Substitutions in a nanobody against a RidA family protein

The target is a RidA family protein from Anaerotruncus: MEKIATNNAPAAVGPYCQAIKSNGFIFVSGQLPIDTGSGKLLEGSIADQTDCIMNNISEILREAGSGLHKIVKTTILAKDLTKFQEINEAYGRFFKGTPPARACCQVAELPKNAELEIEVICEA

The starting nanobody, numbered sequentially rather than by an antibody scheme: DVQLVESGGGLVQAGGSLRVSCAASGRTDRIYITGWFRQAPGKEREFVAAIIKQRGITYYADSVKGRFTISRDSAKNTVYLQMNSLKPEDTAVYYCAATRIYIDEEDLRPGEFDYWGQGTQVTVSS

Computed backbone of the complex, before any changes:
């Protein structure tokens, strides 16, 4: 079991790693739309937030020796699924071939009162 | 909205050097990759170099590796392309471009970039 950490994505600020590599898979902790430079939640549209999250995920996967094209499962947690189509459009731009398996659900609350959180499982 | 403005183009003799600049303004916090493309007369726009915001990771076209260096001044929201050992075949309009999202190196093509500058002419005389 190998811990993955990079300064190019939001730091882990609690009892979790940015990601764990184990048994041929990489398990990436749920990412909030945090701008790495400021350390704050990104102000912007849900599309901007989706871009931010997916860019953060790509940095973590690159540190792990992998990439977005190896993601096999995505879970999207959103405060407001009336924005689902906008999330889909932004999210889809990150995949050129077969998109990963996916679940999406509306949640009552996310850390830091965020509007969106995405986690992924990726092949090593 | 993001605006990109190139500067520093000009005429230079073969073997010489030139630095072009790309200043970004507007919602520059949305920029993830900034890159340079060039278009010679009668040719398609081709990739030259790119830099990723987070790490300063750089990519170069094979034709310019070892001669060109892309760099970033985050305080000025400016990306530079230092072009050394210039050849007549480097003559082109150089365009700055940017995108909001991660793009794999093999997919760094004009269609993947969201924002474009107007271009700056670089002419290398023999």
């Amino acid at each position: 079991m190998e811990k993955i950490a990079t300064n190019n994505a939001p730091a882990a600020v609690g009892p979790y790693c940015q990601a764990i590599k184990s048994n041929g898979f990489i398990f990436v902790s749920g990412q909030l739309p945090i701008d790495t430079g400021s350390g704050k939640l990104l102000e912007g549209s849900i599309a901007d937030q989706t871009d931010c999250i997916m860019n953060n995920i790509s940095e973590i996967l690159r540190e792990a020796g992998s990439g977005l094209h190896k993601i096999v499962k995505t879970t999207i947690l959103a405060k407001d699924l009336t924005k689902f189509q906008e999330i889909n459009e932004a999210y889809g731009r990150f995949f050129k071939g077969t998109p990963p398996a996916r679940a999406c659900c509306q949640v009552a609350e996310l850390p830091k009162n965020a509007e969106l959180e995405i986690e992924v499982i990726c092949e090593a | 909205d993001v605006q990109l403005v190139e500067s520093g183009g000009g005429l230079v003799q073969a073997g010489g050097s030139l630095r072009v600049s790309c200043a970004a303004s507007g919602r520059t916090d949305r920029i993830y990759i900034t890159g340079w493309f060039r278009q010679a007369p009668g040719k398609e726009r081709e990739f030259v170099a790119a830099i990723i915001k987070q790490r300063g990771i750089t990519y170069y076209a094979d034709s310019v590796k070892g001669r060109f260096t892309i760099s970033r001044d985050s305080a000025k929201n400016t990306v530079y392309l230092q072009m050394n050992s210039l050849k007549p075949e480097d003559t082109a309009v150089y365009y700055c471009a940017a995108t909001r999202i991660y793009i794999d190196e093999e997919d760094l093509r004009p269609g993947e970039f969201d924002y474009w500058g107007q271009g700056t002419q670089v002419t290398v005389s023999s």

All structures and binding outcomes here are computed predictions, with no measurements behind them.

1. Problem: With the starting nanobody as the reference, what does changing arginine 30 to leucine in CDR1 do? Solution: Computed binding goes up, and this variant becomes the reference. Arg30 forms a salt bridge with target Asp48 and a hydrogen bond to the Glu43 backbone. Leucine gives up both and lies against target Leu42 and Asp48, suggesting that nonpolar contact serves this spot better than charge. The nanobody's Gln54 also gains a hydrogen bond to target Thr36.

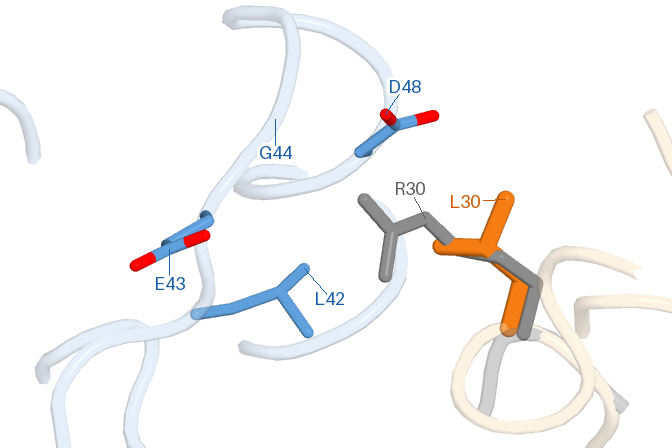
Arginine 30 to leucine near target Leu42, Glu43 and Asp48, with the old side chain gray, the new one orange and target residues blue. Each close-up shows one of several predicted models, with close polar atoms joined by dashes; the text counts only contacts that most of the models share.

2. Problem: What follows from combining arginine 27 to histidine in CDR1 with isoleucine 101 to glutamine and aspartate 114 to glutamine in CDR3? Solution: The variant is predicted to destabilize the complex severely. In the reference, Arg27 hydrogen-bonds to the target's Glu43 backbone, Ile101 rests against target Asp51, Arg93 and Phe94, and Asp114 pairs with Arg93. The variant cannot be placed reliably on the target, and no single substitution can be blamed.

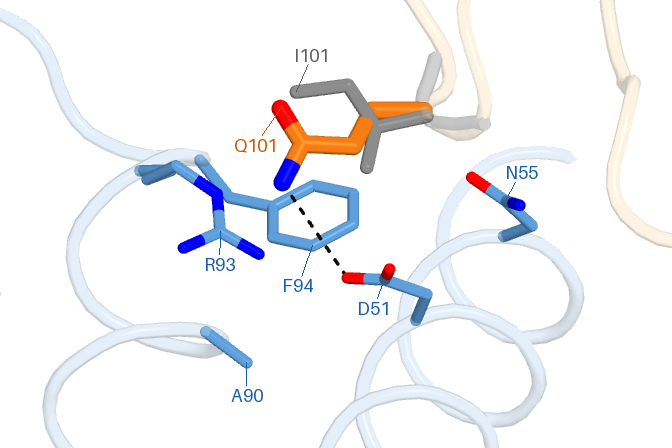
Isoleucine 101 to glutamine near target Asp51, Arg93 and Phe94.

3. Problem: How does arginine 100 to asparagine in CDR3 fare? Solution: Computed binding drops sharply. Arg100 forms salt bridges with Asp48 and Asp51 on a target helix, although it sits near the like charge of target Arg93. The variant has no trustworthy modelled position, but short, neutral asparagine is presumably a poor partner for those acids.

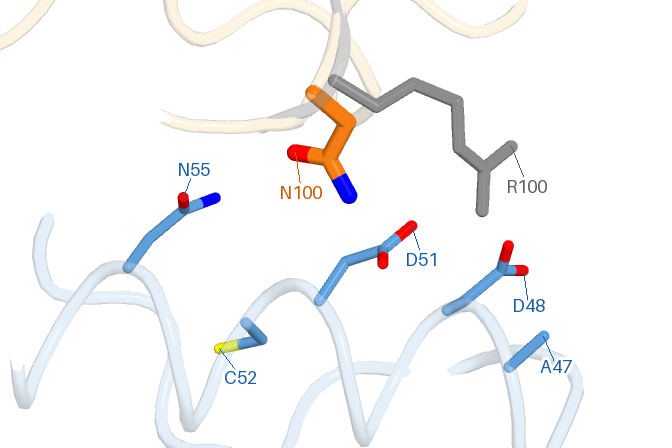
Arginine 100 to asparagine, overlaid on the reference pose near target Asp48, Asp51 and Asn55.

4. Problem: What is the joint effect of arginine 55 to histidine in CDR2, with threonine 99 to valine and aspartate 104 to glutamate in CDR3? Solution: The set is predicted to boost binding, and all of it enters the reference. Arg55 pairs with target Glu59 but lies close to positive Arg62. Histidine hydrogen-bonds to Glu59 and contacts both, plausibly with less repulsion. Val99 and Glu104 only graze target Arg93 and His69, respectively, where their predecessors make no lasting contact. The credit cannot be divided among these substitutions.

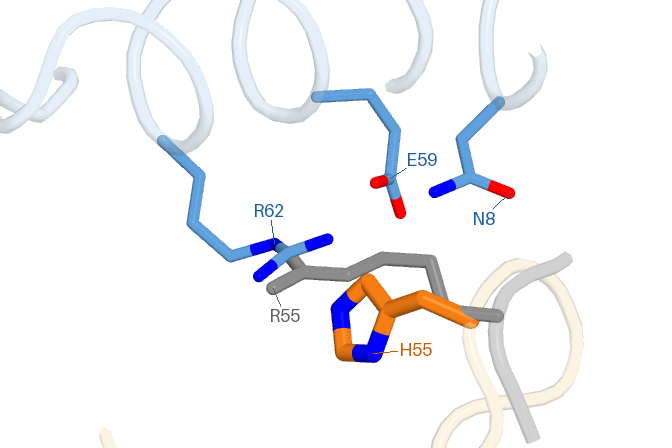
Arginine 55 to histidine near target Asn8, Glu59 and Arg62.

5. Problem: What happens on changing histidine 55 to glutamate? Solution: Computed binding goes down, so histidine stays. The hydrogen bond to target Glu59 and the packing against Glu59 and Arg62 give way to a faint touch on Asn8. Glu59 may repel the new acid, and a salt bridge gained between nanobody Lys53 and target Asp35 does not compensate.

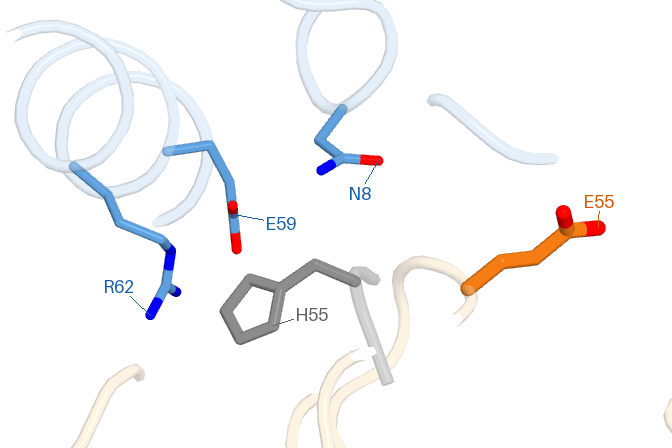
Histidine 55 to glutamate near target Asn8, Glu59 and Arg62.

6. Problem: What does isoleucine 101 to phenylalanine do? Solution: It is predicted to diminish binding greatly. The ring still meets target Arg93 and Phe94 but loses isoleucine's contact with Asp51, and the nanobody's Asp114 loses its salt bridge to Arg93. The site may be shaped for a compact, branched side chain.

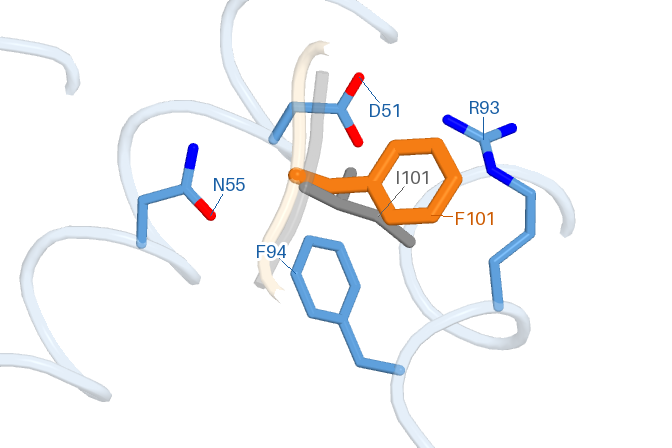
Isoleucine 101 to phenylalanine near target Asp51, Arg93 and Phe94.

7. Problem: How do tyrosine 32 to histidine in CDR1, histidine 55 to phenylalanine and glutamate 104 to tyrosine work together? Solution: Computed binding falls steeply. His32 keeps tyrosine's contact with target Asn55 but not its hydrogen bonds to Ser58 and Glu59. Phe55 touches Glu59 yet cannot hydrogen-bond to it, and no longer meets Arg62. Tyr104 gains a hydrogen bond to the target's His69 backbone. The polar losses may outweigh that gain, though individual effects are unresolved.

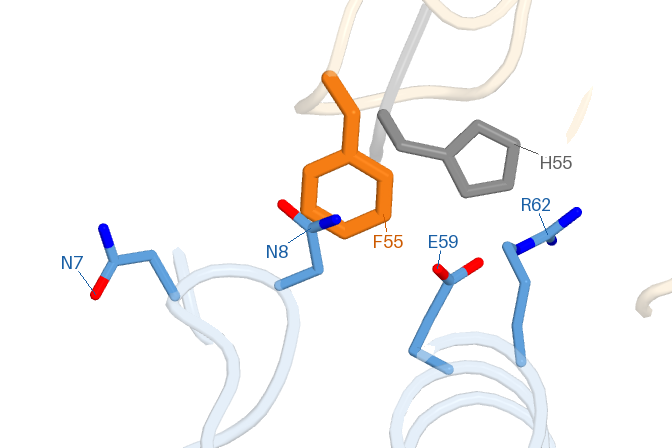
Histidine 55 to phenylalanine near target Asn8, Glu59 and Arg62.

8. Problem: What comes of leucine 30 to histidine? Solution: A large destabilization of the complex is predicted. Leucine sits against target Asp48, whereas histidine hardly reaches it, and the nanobody's Arg27 loses its hydrogen bond to the target's Glu43 backbone. A polar ring seems to seat this part of CDR1 less well.

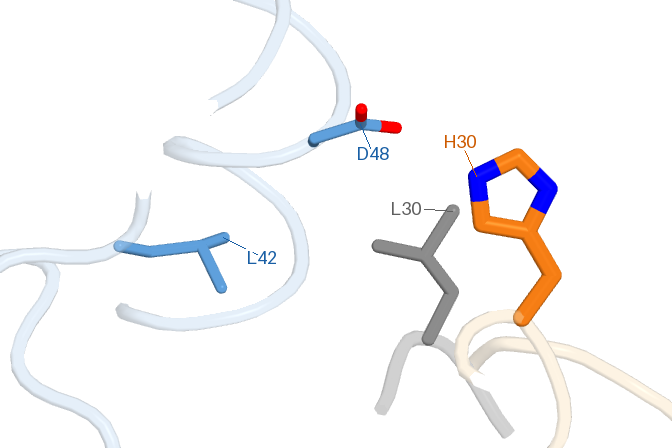
Leucine 30 to histidine near target Leu42 and Asp48.

9. Problem: How does the complex respond to tyrosine 102 to tryptophan in CDR3? Solution: The substitution is predicted to destabilize it. Tryptophan preserves the backbone hydrogen bond to target Asn55 and the contact with Ser58, and also reaches Leu68. Elsewhere, the nanobody's His55 stops packing against target Glu59. The larger ring may shift the fit, but the contacts offer no firm explanation.

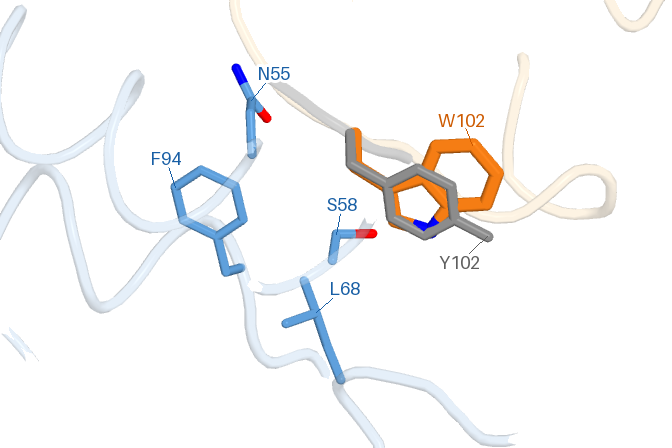
Tyrosine 102 to tryptophan near target Asn55, Ser58 and Leu68.

10. Problem: What results from isoleucine 57 to glycine in CDR2? Solution: Computed binding rises, and Gly57 joins the reference. Isoleucine leans on target Arg62, while glycine makes no lasting contact. Other nanobody residues rearrange: Leu30 meets target Leu42, Tyr32 settles against Glu59, and Gln54 trades its hydrogen bond with Thr36 for one with Asn56. Less bulk or a more flexible backbone may let the loops sit better.

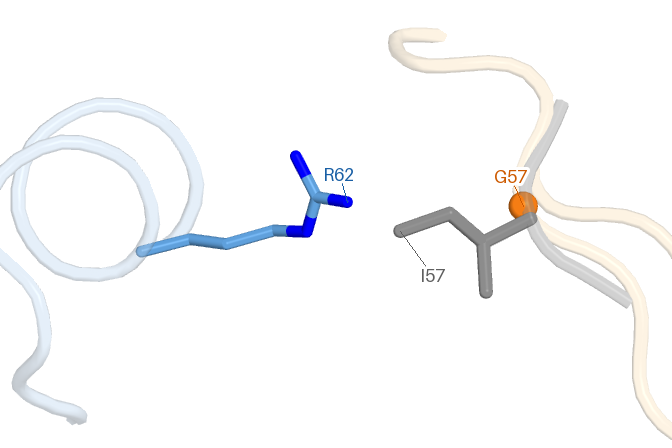
Isoleucine 57 to glycine near target Arg62.

11. Problem: What is the effect of isoleucine 101 to tryptophan? Solution: The complex is predicted to be much less stable. Tryptophan touches the same target residues, Asp51, Arg93 and Phe94. However, the nanobody's Arg100 loses its salt bridge to Asp51, and Tyr32 its hydrogen bond to Ser58. As with phenylalanine, extra bulk appears to disturb other interactions.

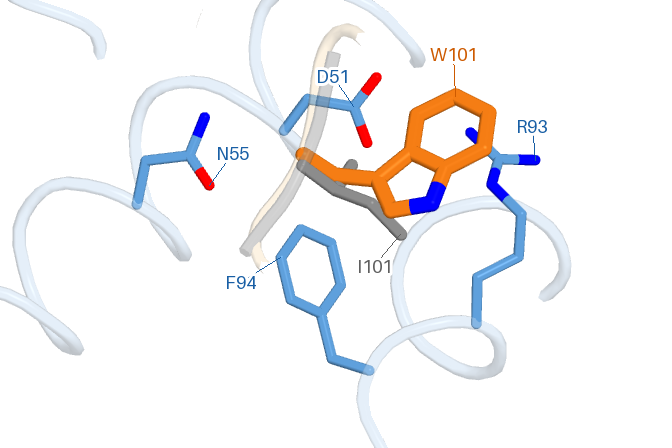
Isoleucine 101 to tryptophan near target Asp51, Arg93 and Phe94.

12. Problem: How does histidine 55 to serine compare with the reference? Solution: It is predicted to diminish binding. His55 now hydrogen-bonds to both Glu59 and Arg62 on the target and contacts Asn8. Serine retains only the Asn8 contact, probably because it is too short to reach the helix.

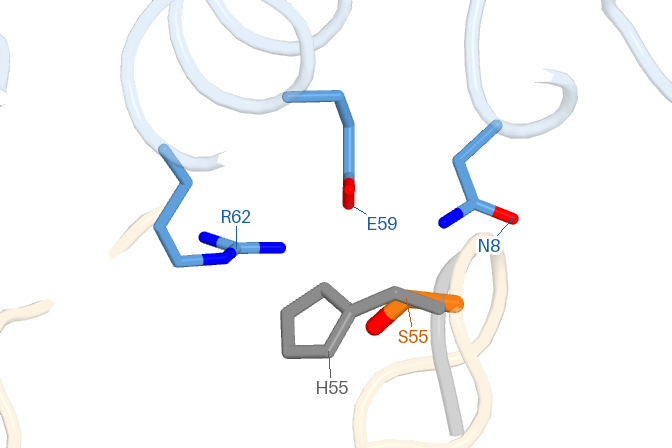
Histidine 55 to serine near target Asn8, Glu59 and Arg62.

13. Problem: Where does tyrosine 32 to methionine lead? Solution: Computed binding is essentially unchanged, and the reference keeps tyrosine. Methionine still lies against target Asn55 but gives up the hydrogen bonds to Ser58 and Glu59 and the packing on Glu59. Those bonds therefore seem dispensable, which cautions against blaming their loss for variant 7.

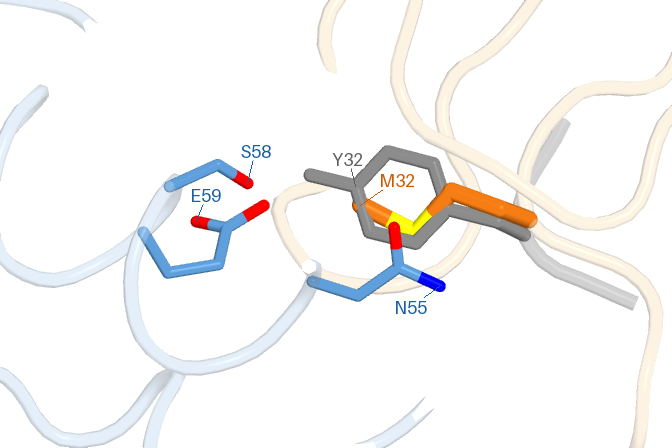
Tyrosine 32 to methionine near target Asn55, Ser58 and Glu59.

14. Problem: What does aspartate 107 to glycine in CDR3 bring? Solution: Computed binding declines. Asp107 only brushes target Lys96, and glycine has no persistent contact. More tellingly, the nanobody's Tyr102 loses its backbone hydrogen bond to target Asn55 and its contact with Ser58. Aspartate may help hold CDR3 in shape, a role that flexible glycine would fill poorly.

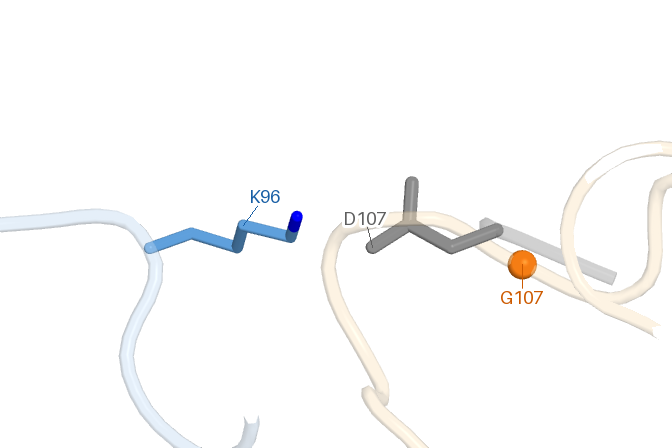
Aspartate 107 to glycine near target Lys96.

15. Problem: What happens with leucine 30 to phenylalanine, isoleucine 52 to threonine in CDR2 and arginine 100 to glutamine together? Solution: The combination is predicted to diminish binding drastically. Phe30 keeps leucine's contacts with target Leu42 and Asp48, while Thr52 loses a marginal touch on Glu59. Gln100 replaces the salt bridges to Asp48 and Asp51 with hydrogen bonds. Losing that charge is a plausible cause, consistent with variant 3, but it is not isolated here.

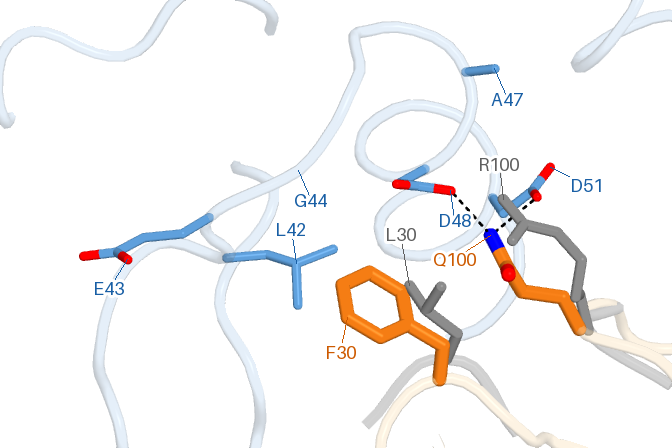
Arginine 100 to glutamine and leucine 30 to phenylalanine near target Leu42, Asp48 and Asp51.

The best design is variant 10, which carries Leu30, His55, Gly57, Val99 and Glu104. Its modelled interface is confident, and it is predicted to bind far better than the starting nanobody.

Its sequence is: DVQLVESGGGLVQAGGSLRVSCAASGRTDLIYITGWFRQAPGKEREFVAAIIKQHGGTYYADSVKGRFTISRDSAKNTVYLQMNSLKPEDTAVYYCAAVRIYIEEEDLRPGEFDYWGQGTQVTVSS

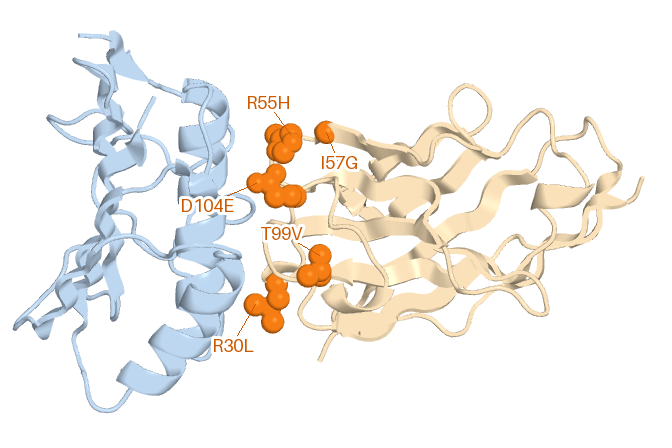
The final complex, with the target pale blue, the nanobody pale orange and side chains that differ from the start as orange spheres.

Against this target, the predictions favor a nanobody with positively charged Arg100 facing target Asp48 and Asp51, and compact, nonpolar Ile101 against Asp51, Arg93 and Phe94. They favor leucine at 30 beside target Leu42 and Asp48, histidine at 55 to hydrogen-bond with Glu59 and Arg62, and glycine at 57. Tyrosine is preferred to tryptophan at 102, while position 32 accepts tyrosine or methionine against target Asn55. The nanobody's Arg27 bonds to the target's Glu43 backbone, and its Glu112 and Asp114 pair with Lys96 and Arg93, although none of these is tested alone.

The predictions argue against neutral amides at 100, aromatic rings at 101, histidine at 30, glutamate or serine at 55, and glycine at 107. Overall, they favor side chains that fit their own site while leaving the rest of the interface well seated.